# Minibinder variants against cell division protein SepF

Target sequence, cell division protein SepF: MKKFLEKLRRRKVEEEEFVVLPFEEEPQEKINIRIENFGGLSDVDRIVKLVRQGNIVFLRTKTLQKRDIGHLQAGITKLKKVCDQYGWDIAGTEEGYVLIVPRFAEIVRE

Starting binder sequence: NPNEFILEEAFNENLEEIEEQAEEVVEELMEEIGEELDEEEIEEVAEEAASRVLNKLANIGVEQGKKIVIPTGFLKQIDELIDLAMSLIRKYMQ

This is the structural model for those sequences.
């Protein structure tokens, strides 16, 4: 069981590495929405790569929040800095999600 | 606005199709896995299934040449879709 799930996770990483430079700012004919569990600072580079590839990312943060809210805050601070640098929008909710979108998508704050 | 594809609205207006797509995606994933899953694994597969269903929905808007718009309130529907996928996975394994 775990070997298959590790293979699934590895395929996602390999797909991200396959898509290199020319696709960052243009939506392709298909887009990907990724629901990801945020494990903290160690995940930041992976999430940044996903958004550079044109993915819309929904980060689930509740597990990290319960385990180590300081680590969560540090990770989100780093994500916000990267988002400012790339011109991506980022929005969090009190319900434990953080939404990150590339430039071609828009977040509407309610 | 006819140039915007508001993801939350599209989700709510197409609930029957969303449920059908969730069933198809879960079946595909569970056939590929071919094994029983524990609770942590069920959640991981449900998250993958939810991602695939949302991708299908959002790409309808992309194919129409529309801008993808995501209200922050849409996050409730994400939880509901994950919960639906988890229930479908459990049903598949029975």
């Amino acid at each position: 069981m775990k070997k298959f799930l590790e293979k699934l996770r590895r395929r996602k990483v390999e797909e991200e590495e396959f898509v290199v430079l020319p696709f960052e700012e243009e939506p392709q004919e298909k887009i990907n929405i990724r629901i990801e569990n945020f494990g903290g600072l160690s995940d930041v580079d992976r999430i940044v790569k996903l958004v550079r590839q044109g993915n819309i990312v929904f980060l689930r943060t509740k597990t990290l929040q319960k385990r180590d809210i300081g680590h969560l805050q540090a990770g989100i601070t780093k994500l916000k800095k990267v988002c400012d640098q790339y011109g991506w929008d980022i929005a969090g909710t009190e319900e434990g999600y953080v939404l990150i979108v590339p430039r071609f998508a828009e977040i509407v704050r309610e | 606005n006819p140039n915007e594809f508001i993801l939350e609205e599209a989700f709510n207006e197409n609930l029957e199709e969303i449920e059908e797509q969730a069933e198809e995606v879960v079946e595909e994933l569970m056939e590929e896995i071919g094994e029983e899953l524990d609770e942590e694994e069920i959640e991981e597969v449900a998250e993958e299934a939810a991602s695939r269903v949302l991708n299908k929905l959002a790409n309808i808007g992309v194919e129409q040449g529309k801008k993808i718009v995501i209200p922050t309130g849409f996050l409730k529907q994400i939880d509901e879709l994950i919960d639906l996928a988890m229930s479908l996975i459990r049903k598949y394994m029975q």

All structures and binding outcomes described here were computed, and none was measured.

## 1. E47S

E47S left predicted binding essentially unchanged. In binder helix 3, Glu47 had rested against target Ile35, hydrogen-bonded to Asn37 and formed a salt bridge with Arg60. Serine made only a hydrogen bond to Arg60, and binder Asp79 also lost its bridge to that arginine. These charge pairs apparently contributed little on balance. The starting design remained the template, the best design so far.

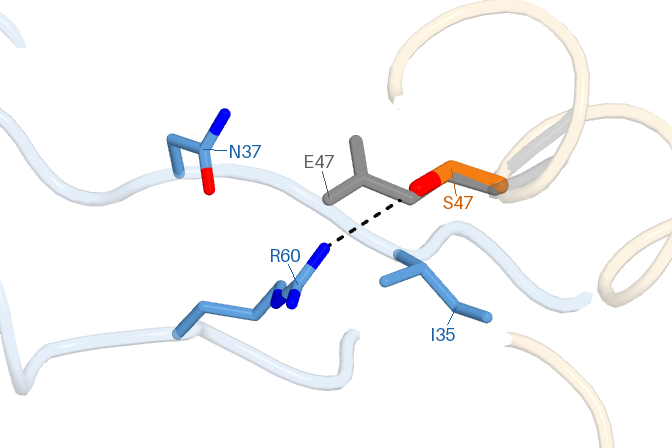
E47S with target Ile35, Asn37 and Arg60, showing the old side chain in gray, the new one in orange and target residues in blue. Each close-up shows one of several predicted models, with close polar atoms joined by dashes; the discussion ignores those that don't recur across predictions.

## 2. E35M

E35M scored about level with the template and was not kept. Glu35, in a binder loop, had touched target Met1 and hydrogen-bonded to its backbone, whereas methionine only grazed Phe4. Nearby binder residues gained contacts with target Phe4 and Leu8, while contacts with Leu5, Ile33 and Glu110 disappeared. The gains and losses may have cancelled.

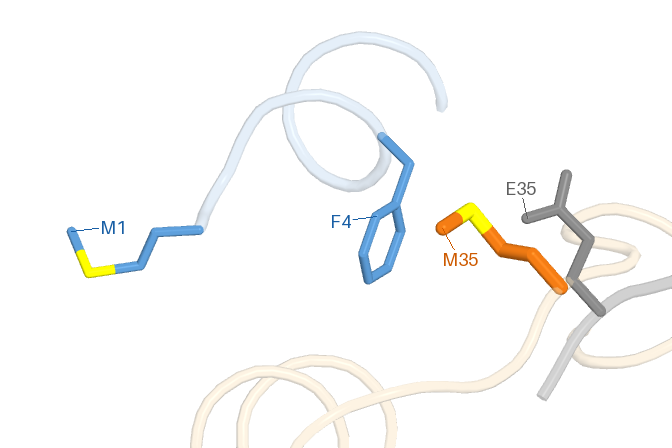
E35M beside target Met1 and Phe4.

## 3. I68V

I68V gave a poorer predicted binder and was dropped. Ile68, in binder strand 2, had shared a backbone hydrogen bond with target Glu106. Valine touched target Ile31 but lacked that bond, and binder Pro71 lost contact with target Glu110. Weaker pairing between the binder and target strands was a plausible cause.

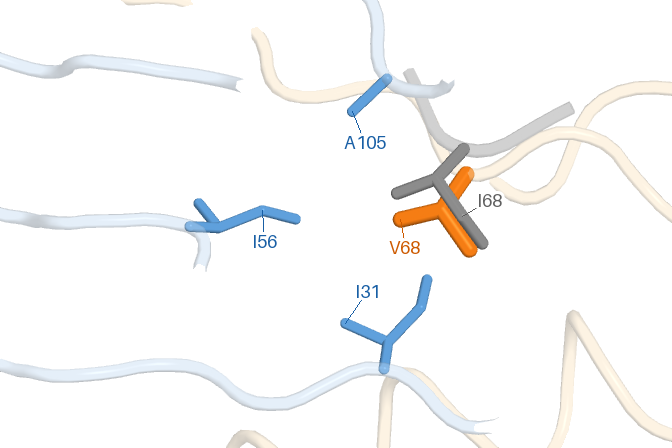
I68V with target Ile31, Ile56 and Ala105.

## 4. I68P

With I68P, expected affinity stayed about the same. Proline preserved the backbone bond to target Glu106 and lay against Ile31, Phe104 and Ala105. Although proline has no amide hydrogen to donate, its carbonyl can still accept a hydrogen bond. Binder Pro71 again lost target Glu110, which made the missing strand bond the likelier explanation for valine's result. The template kept Ile68.

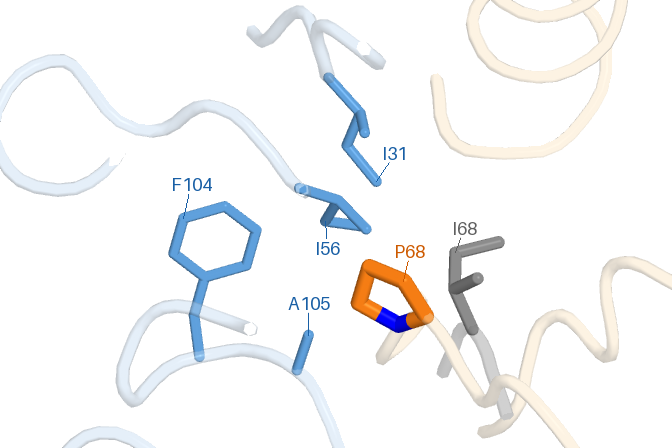
I68P with target Ile31, Ile56, Phe104 and Ala105.

## 5. E47I+G73S

E47I+G73S improved predicted binding and became the template. In binder helix 3, Ile47 gave up glutamate's polar bonds and packed against target Ile35 and Arg60. In the binder loop, Gly73 had brushed target Glu110, while Ser73 found no lasting partner. Lost contacts included the salt bridge from binder Asp79 to target Arg60.

A hydrophobic side chain may have suited the surface formed by Ile35 and the arginine's aliphatic stem. Neither mutation was tested alone, however, so the gain belonged to the pair.

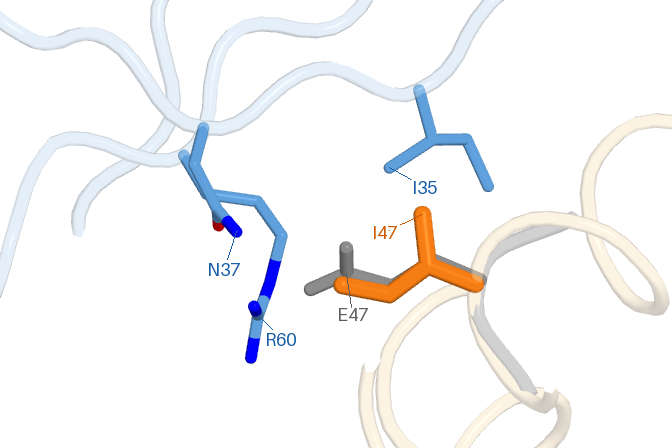
E47I with target Ile35, Asn37 and Arg60.

## 6. N55T

N55T was superior by the score and was carried forward. At this helix 3 position, both asparagine and threonine touched target Asn32 and hydrogen-bonded to the backbone of Ile33. Binder Ala58 gained contact with target Ile31, while binder Glu35 and Lys76 lost contacts elsewhere. The shorter side chain may have let the helix sit closer to the target strand while keeping its hydrogen bond.

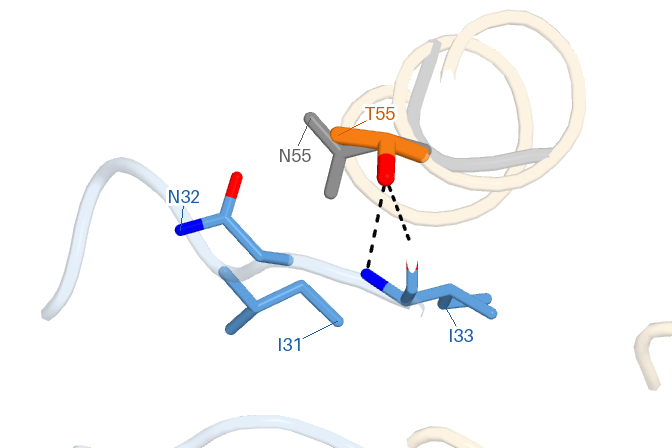
N55T alongside target Ile31, Asn32 and Ile33.

## 7. S51F

S51F sharply reduced predicted binding and was rejected. Ser51, in binder helix 3, had hydrogen-bonded to the backbone of target Ile35. Phenylalanine lost that bond and pressed against target Ile33, Arg34, Ile35 and Phe58. Binder Glu43 and Ile47 let go of target Arg60, and binder Leu54 lost target Ile33. Despite its added contacts, the rigid ring probably displaced the helix and left a backbone polar group without a partner.

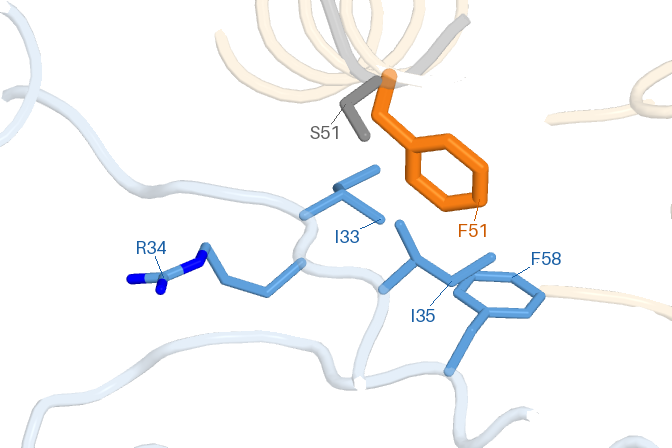
S51F with target Ile33, Arg34, Ile35 and Phe58.

## 8. L54P

L54P made no clear difference to predicted binding, so the template stood. Leu54, in binder helix 3, had packed against target Ile33, which proline scarcely reached. Binder Ser51 also traded its hydrogen bond to target Ile35 for a packing contact. Proline usually destabilizes a helix, and the contacts did not explain why it was tolerated here.

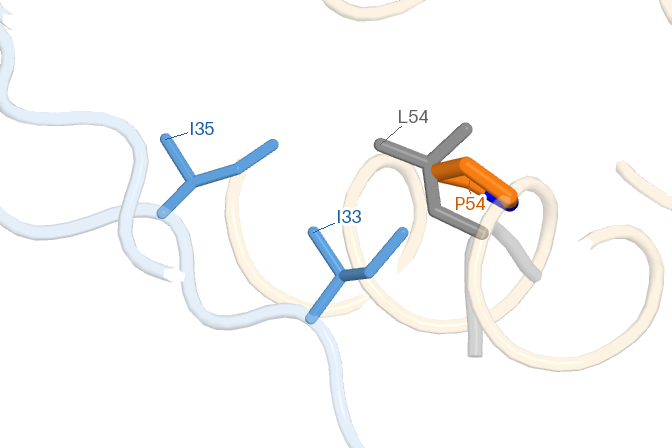
L54P near target Ile33 and Ile35.

## 9. R52Y

R52Y was neither superior nor inferior by the score and was set aside. Arg52, in binder helix 3, had sat near another positive charge, target Arg11. Tyrosine removed that pairing but made only glancing contact with target Lys12. Any repulsion had presumably been mild.

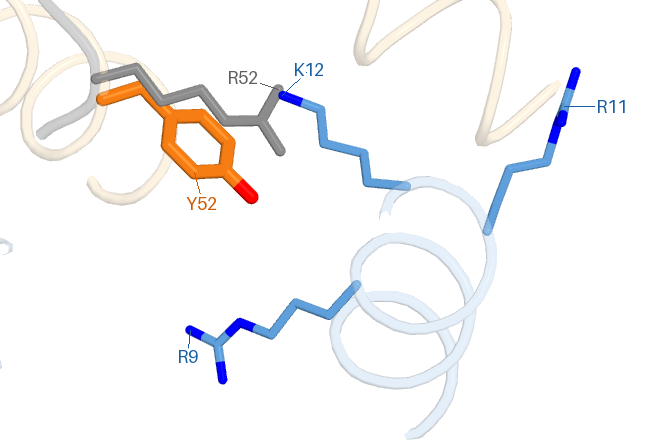
R52Y with target Arg9, Arg11 and Lys12.

## 10. L75G

L75G was expected to enhance affinity and entered the template. Leu75, in the binder loop after strand 2, had packed against target Phe58, Thr93 and Tyr97. Glycine itself only skimmed the target, but its neighbours made new backbone hydrogen bonds, from binder Thr72 to target Glu94 and from binder Phe74 to target Thr93. Farther away, binder Glu44 gained contact with target Leu5. Removing the side chain seemed to give the loop the room or flexibility to settle against the target.

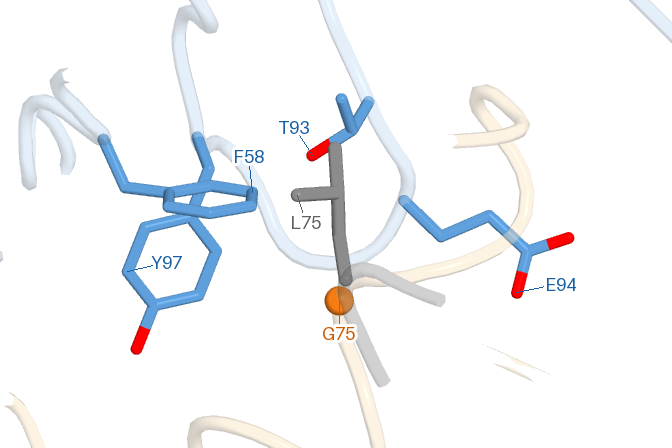
L75G with target Phe58, Thr93, Glu94 and Tyr97.

## 11. T55Y

T55Y was inferior by the score, and Thr55 stayed. Tyrosine lay against target Ile31 and Asn32 but lost threonine's hydrogen bond to the Ile33 backbone. Binder Thr72 also lost its contacts with target Thr93 and Glu94, and new salt bridges to target Arg9 and Arg11 did not compensate. The ring was probably too large for a site where helix 3 ran close to the target backbone.

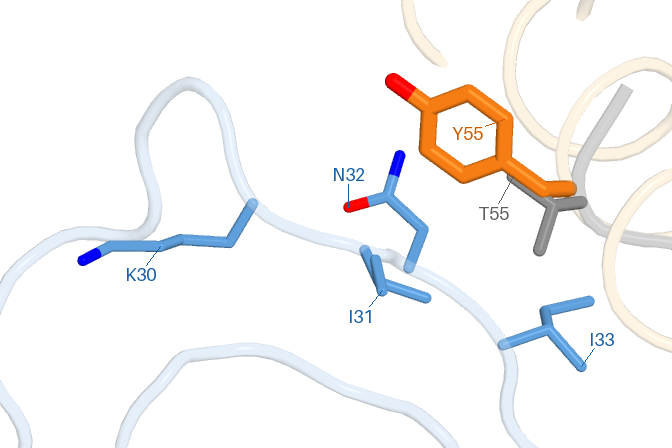
T55Y beside target Lys30, Ile31, Asn32 and Ile33.

## 12. S51E

Predicted binding held steady with S51E, which was not adopted. Glutamate kept the hydrogen bond to the backbone of target Ile35, packed against Arg34 and Ile35, and formed salt bridges with Lys12 and Arg34. Its closeness to the negative charge of target Glu36 may have offset those gains. The contrast with phenylalanine suggested that a larger residue could fit here if it was flexible and preserved the bond.

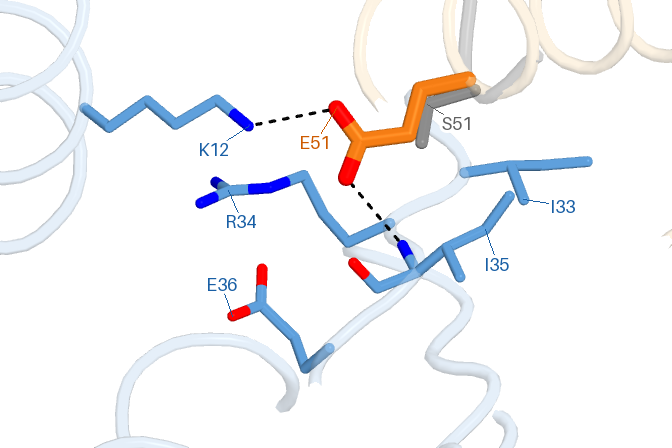
S51E among target Lys12, Ile33, Arg34, Ile35 and Glu36.

## 13. G75K

G75K produced a much poorer predicted binder and was discarded. Lysine packed against target Glu94 and Tyr97, where glycine had made only light contact. Binder Thr72 lost its backbone bond to target Glu94, and binder Ile68 lost target Ala105. With both leucine and lysine inferior to glycine, a long side chain at this position appeared to obstruct the loop, even when its charge complemented the nearby glutamates.

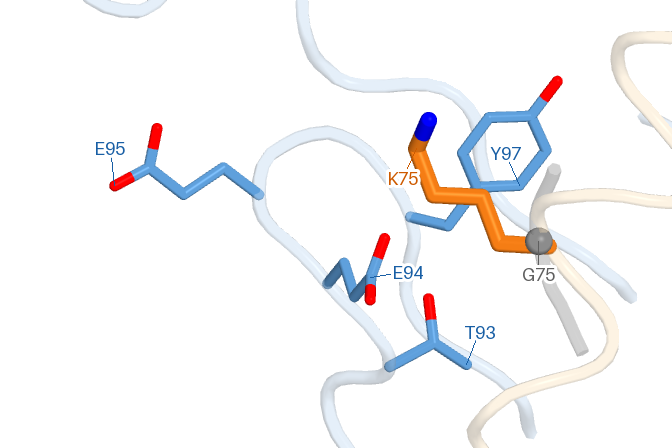
G75K with target Thr93, Glu94, Glu95 and Tyr97.

## 14. V62Q+P71R

V62Q+P71R left expected affinity about where it was. In binder helix 3, Gln62 kept valine's contact with target Ile31 and added a hydrogen bond to the Glu29 backbone. In strand 2, Pro71 had only grazed target Val108, whereas arginine packed against Val108 and Glu110 and formed a salt bridge with the latter. The new polar bonds may have done little more than replace bonds to water. Neither mutation was kept.

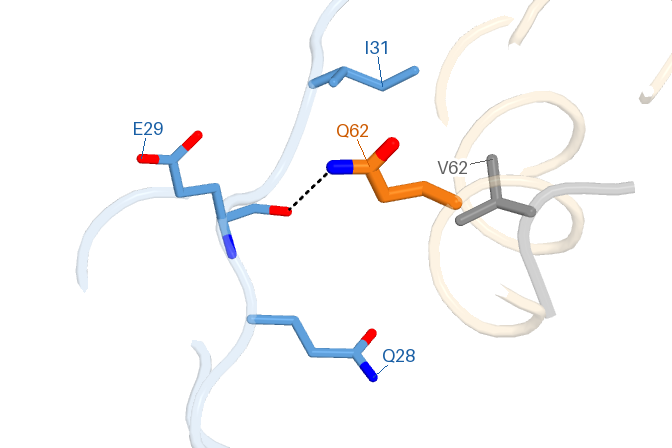
V62Q near target Gln28, Glu29 and Ile31.

## 15. E43T

E43T gave a comparable predicted binder, leaving the template in place. Glu43, in binder helix 3, had formed a salt bridge with target Arg60, while threonine had no persistent target contact. Binder Ile82 also lost touch with Arg60. As in step 1, a charge pair with this arginine appeared dispensable.

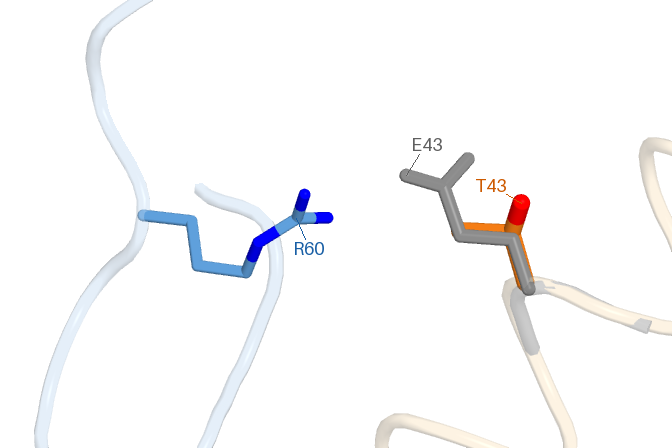
E43T beside target Arg60.

## 16. K76T

K76T had no appreciable effect on predicted binding and was not carried forward. At the start of binder helix 4, Lys76 had made only faint contact with target Glu95. Threonine hydrogen-bonded to that residue, but the bond apparently added little.

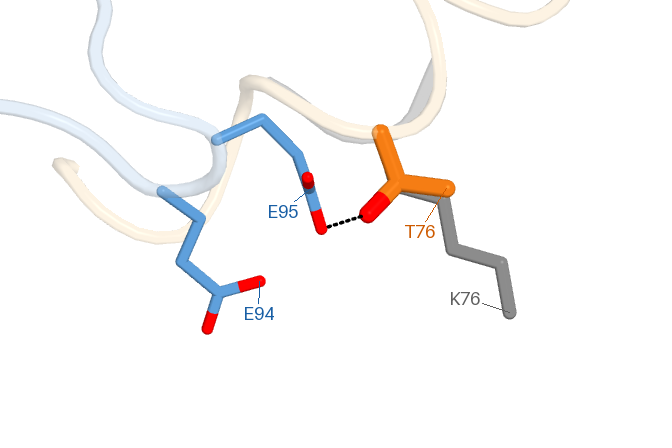
K76T with target Glu94 and Glu95.

## 17. T72N

T72N roughly matched the template by the score, so Thr72 stayed. In this binder loop, asparagine retained the packing against target Thr93 and Arg109 and the backbone bonds to Glu94 and Val108. Only the hydrogen bond to the Glu110 backbone was lost, suggesting that it mattered little.

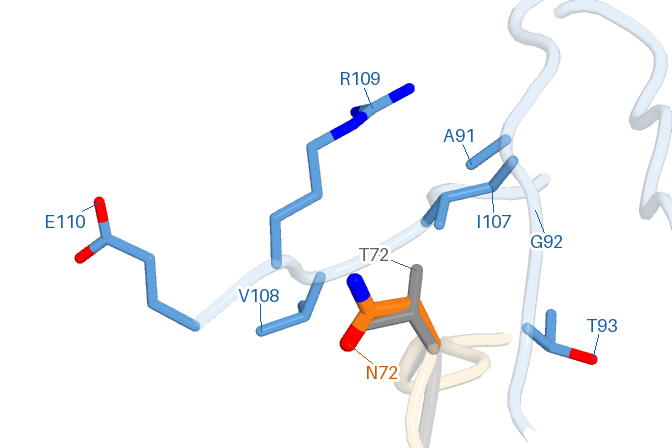
T72N with target Ala91 to Thr93 and Ile107 to Glu110.

## 18. T72V

After T72V, predicted binding was about the same, and the template was retained. Valine kept the backbone bond to target Val108 and the contact with Arg109, but lost those with Thr93, Glu94 and Glu110. Binder Phe74 also lost its bond to target Thr93, while helix 4 gained packing against target Ile35 and Tyr97. Either that packing compensated, or the hydrogen bonds gained in step 10 were not the main source of glycine's advantage.

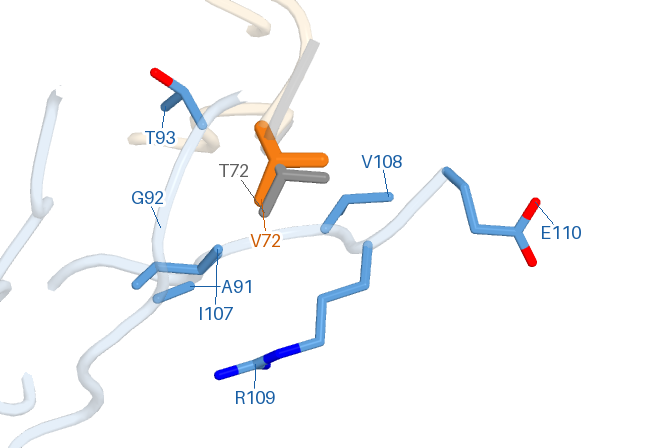
T72V with target Ala91 to Thr93 and Ile107 to Glu110.

## Final design

The best design was the template from step 10, carrying E47I+N55T+G73S+L75G. It was a far better predicted binder than the starting design, and its interface was modelled with confidence.

Final binder sequence: NPNEFILEEAFNENLEEIEEQAEEVVEELMEEIGEELDEEEIEEVAIEAASRVLTKLANIGVEQGKKIVIPTSFGKQIDELIDLAMSLIRKYMQ

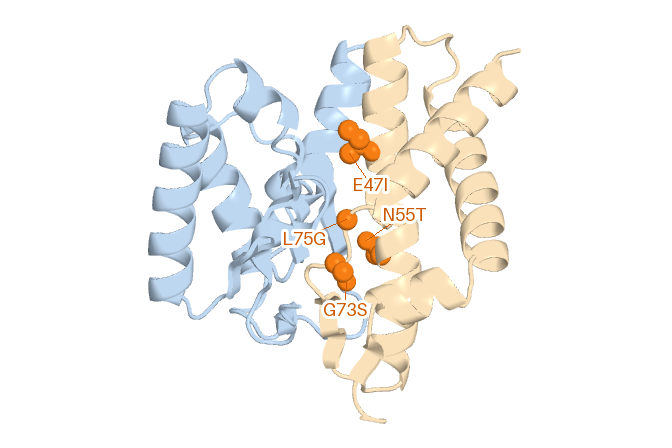
The final complex, with the target in pale blue, the binder in pale orange and side chains that differ from the start as orange spheres.

## What the predictions favored against SepF

The predictions favored a binder that met the target's backbone with hydrogen bonds and covered the adjoining hydrophobic surface. Along binder helix 3, Ser51, Thr55 and Asn59 bonded to the backbone of target Ile35, Ile33 and Ile31, respectively, while binder Ile47, Leu54, Ala58 and Val62 covered those isoleucines. Binder Ile68, Ile70 and Thr72 paired with the backbone at target Glu106 and Val108. Binder Ile70, Phe74 and Ile78 supplied nonpolar packing around target Phe58, although no mutation tested them.

The clearest preferences concerned size and fit. Binder position 55 did best with the short, polar threonine, and position 75 with glycine. Position 51 accepted serine or glutamate, both of which bonded to the target backbone. Position 68 accepted isoleucine or proline, both of which preserved the strand pairing. Hydrophobic Ile47 and small, polar Ser73 were favored as a pair.

The predictions disfavored aromatic rings at binder positions 51 and 55, long side chains at 75 and valine at 68. Adding or removing salt bridges generally did little by itself for predicted affinity, and extra side-chain contacts were a poor trade when they appeared to hold the binder away from the target's backbone.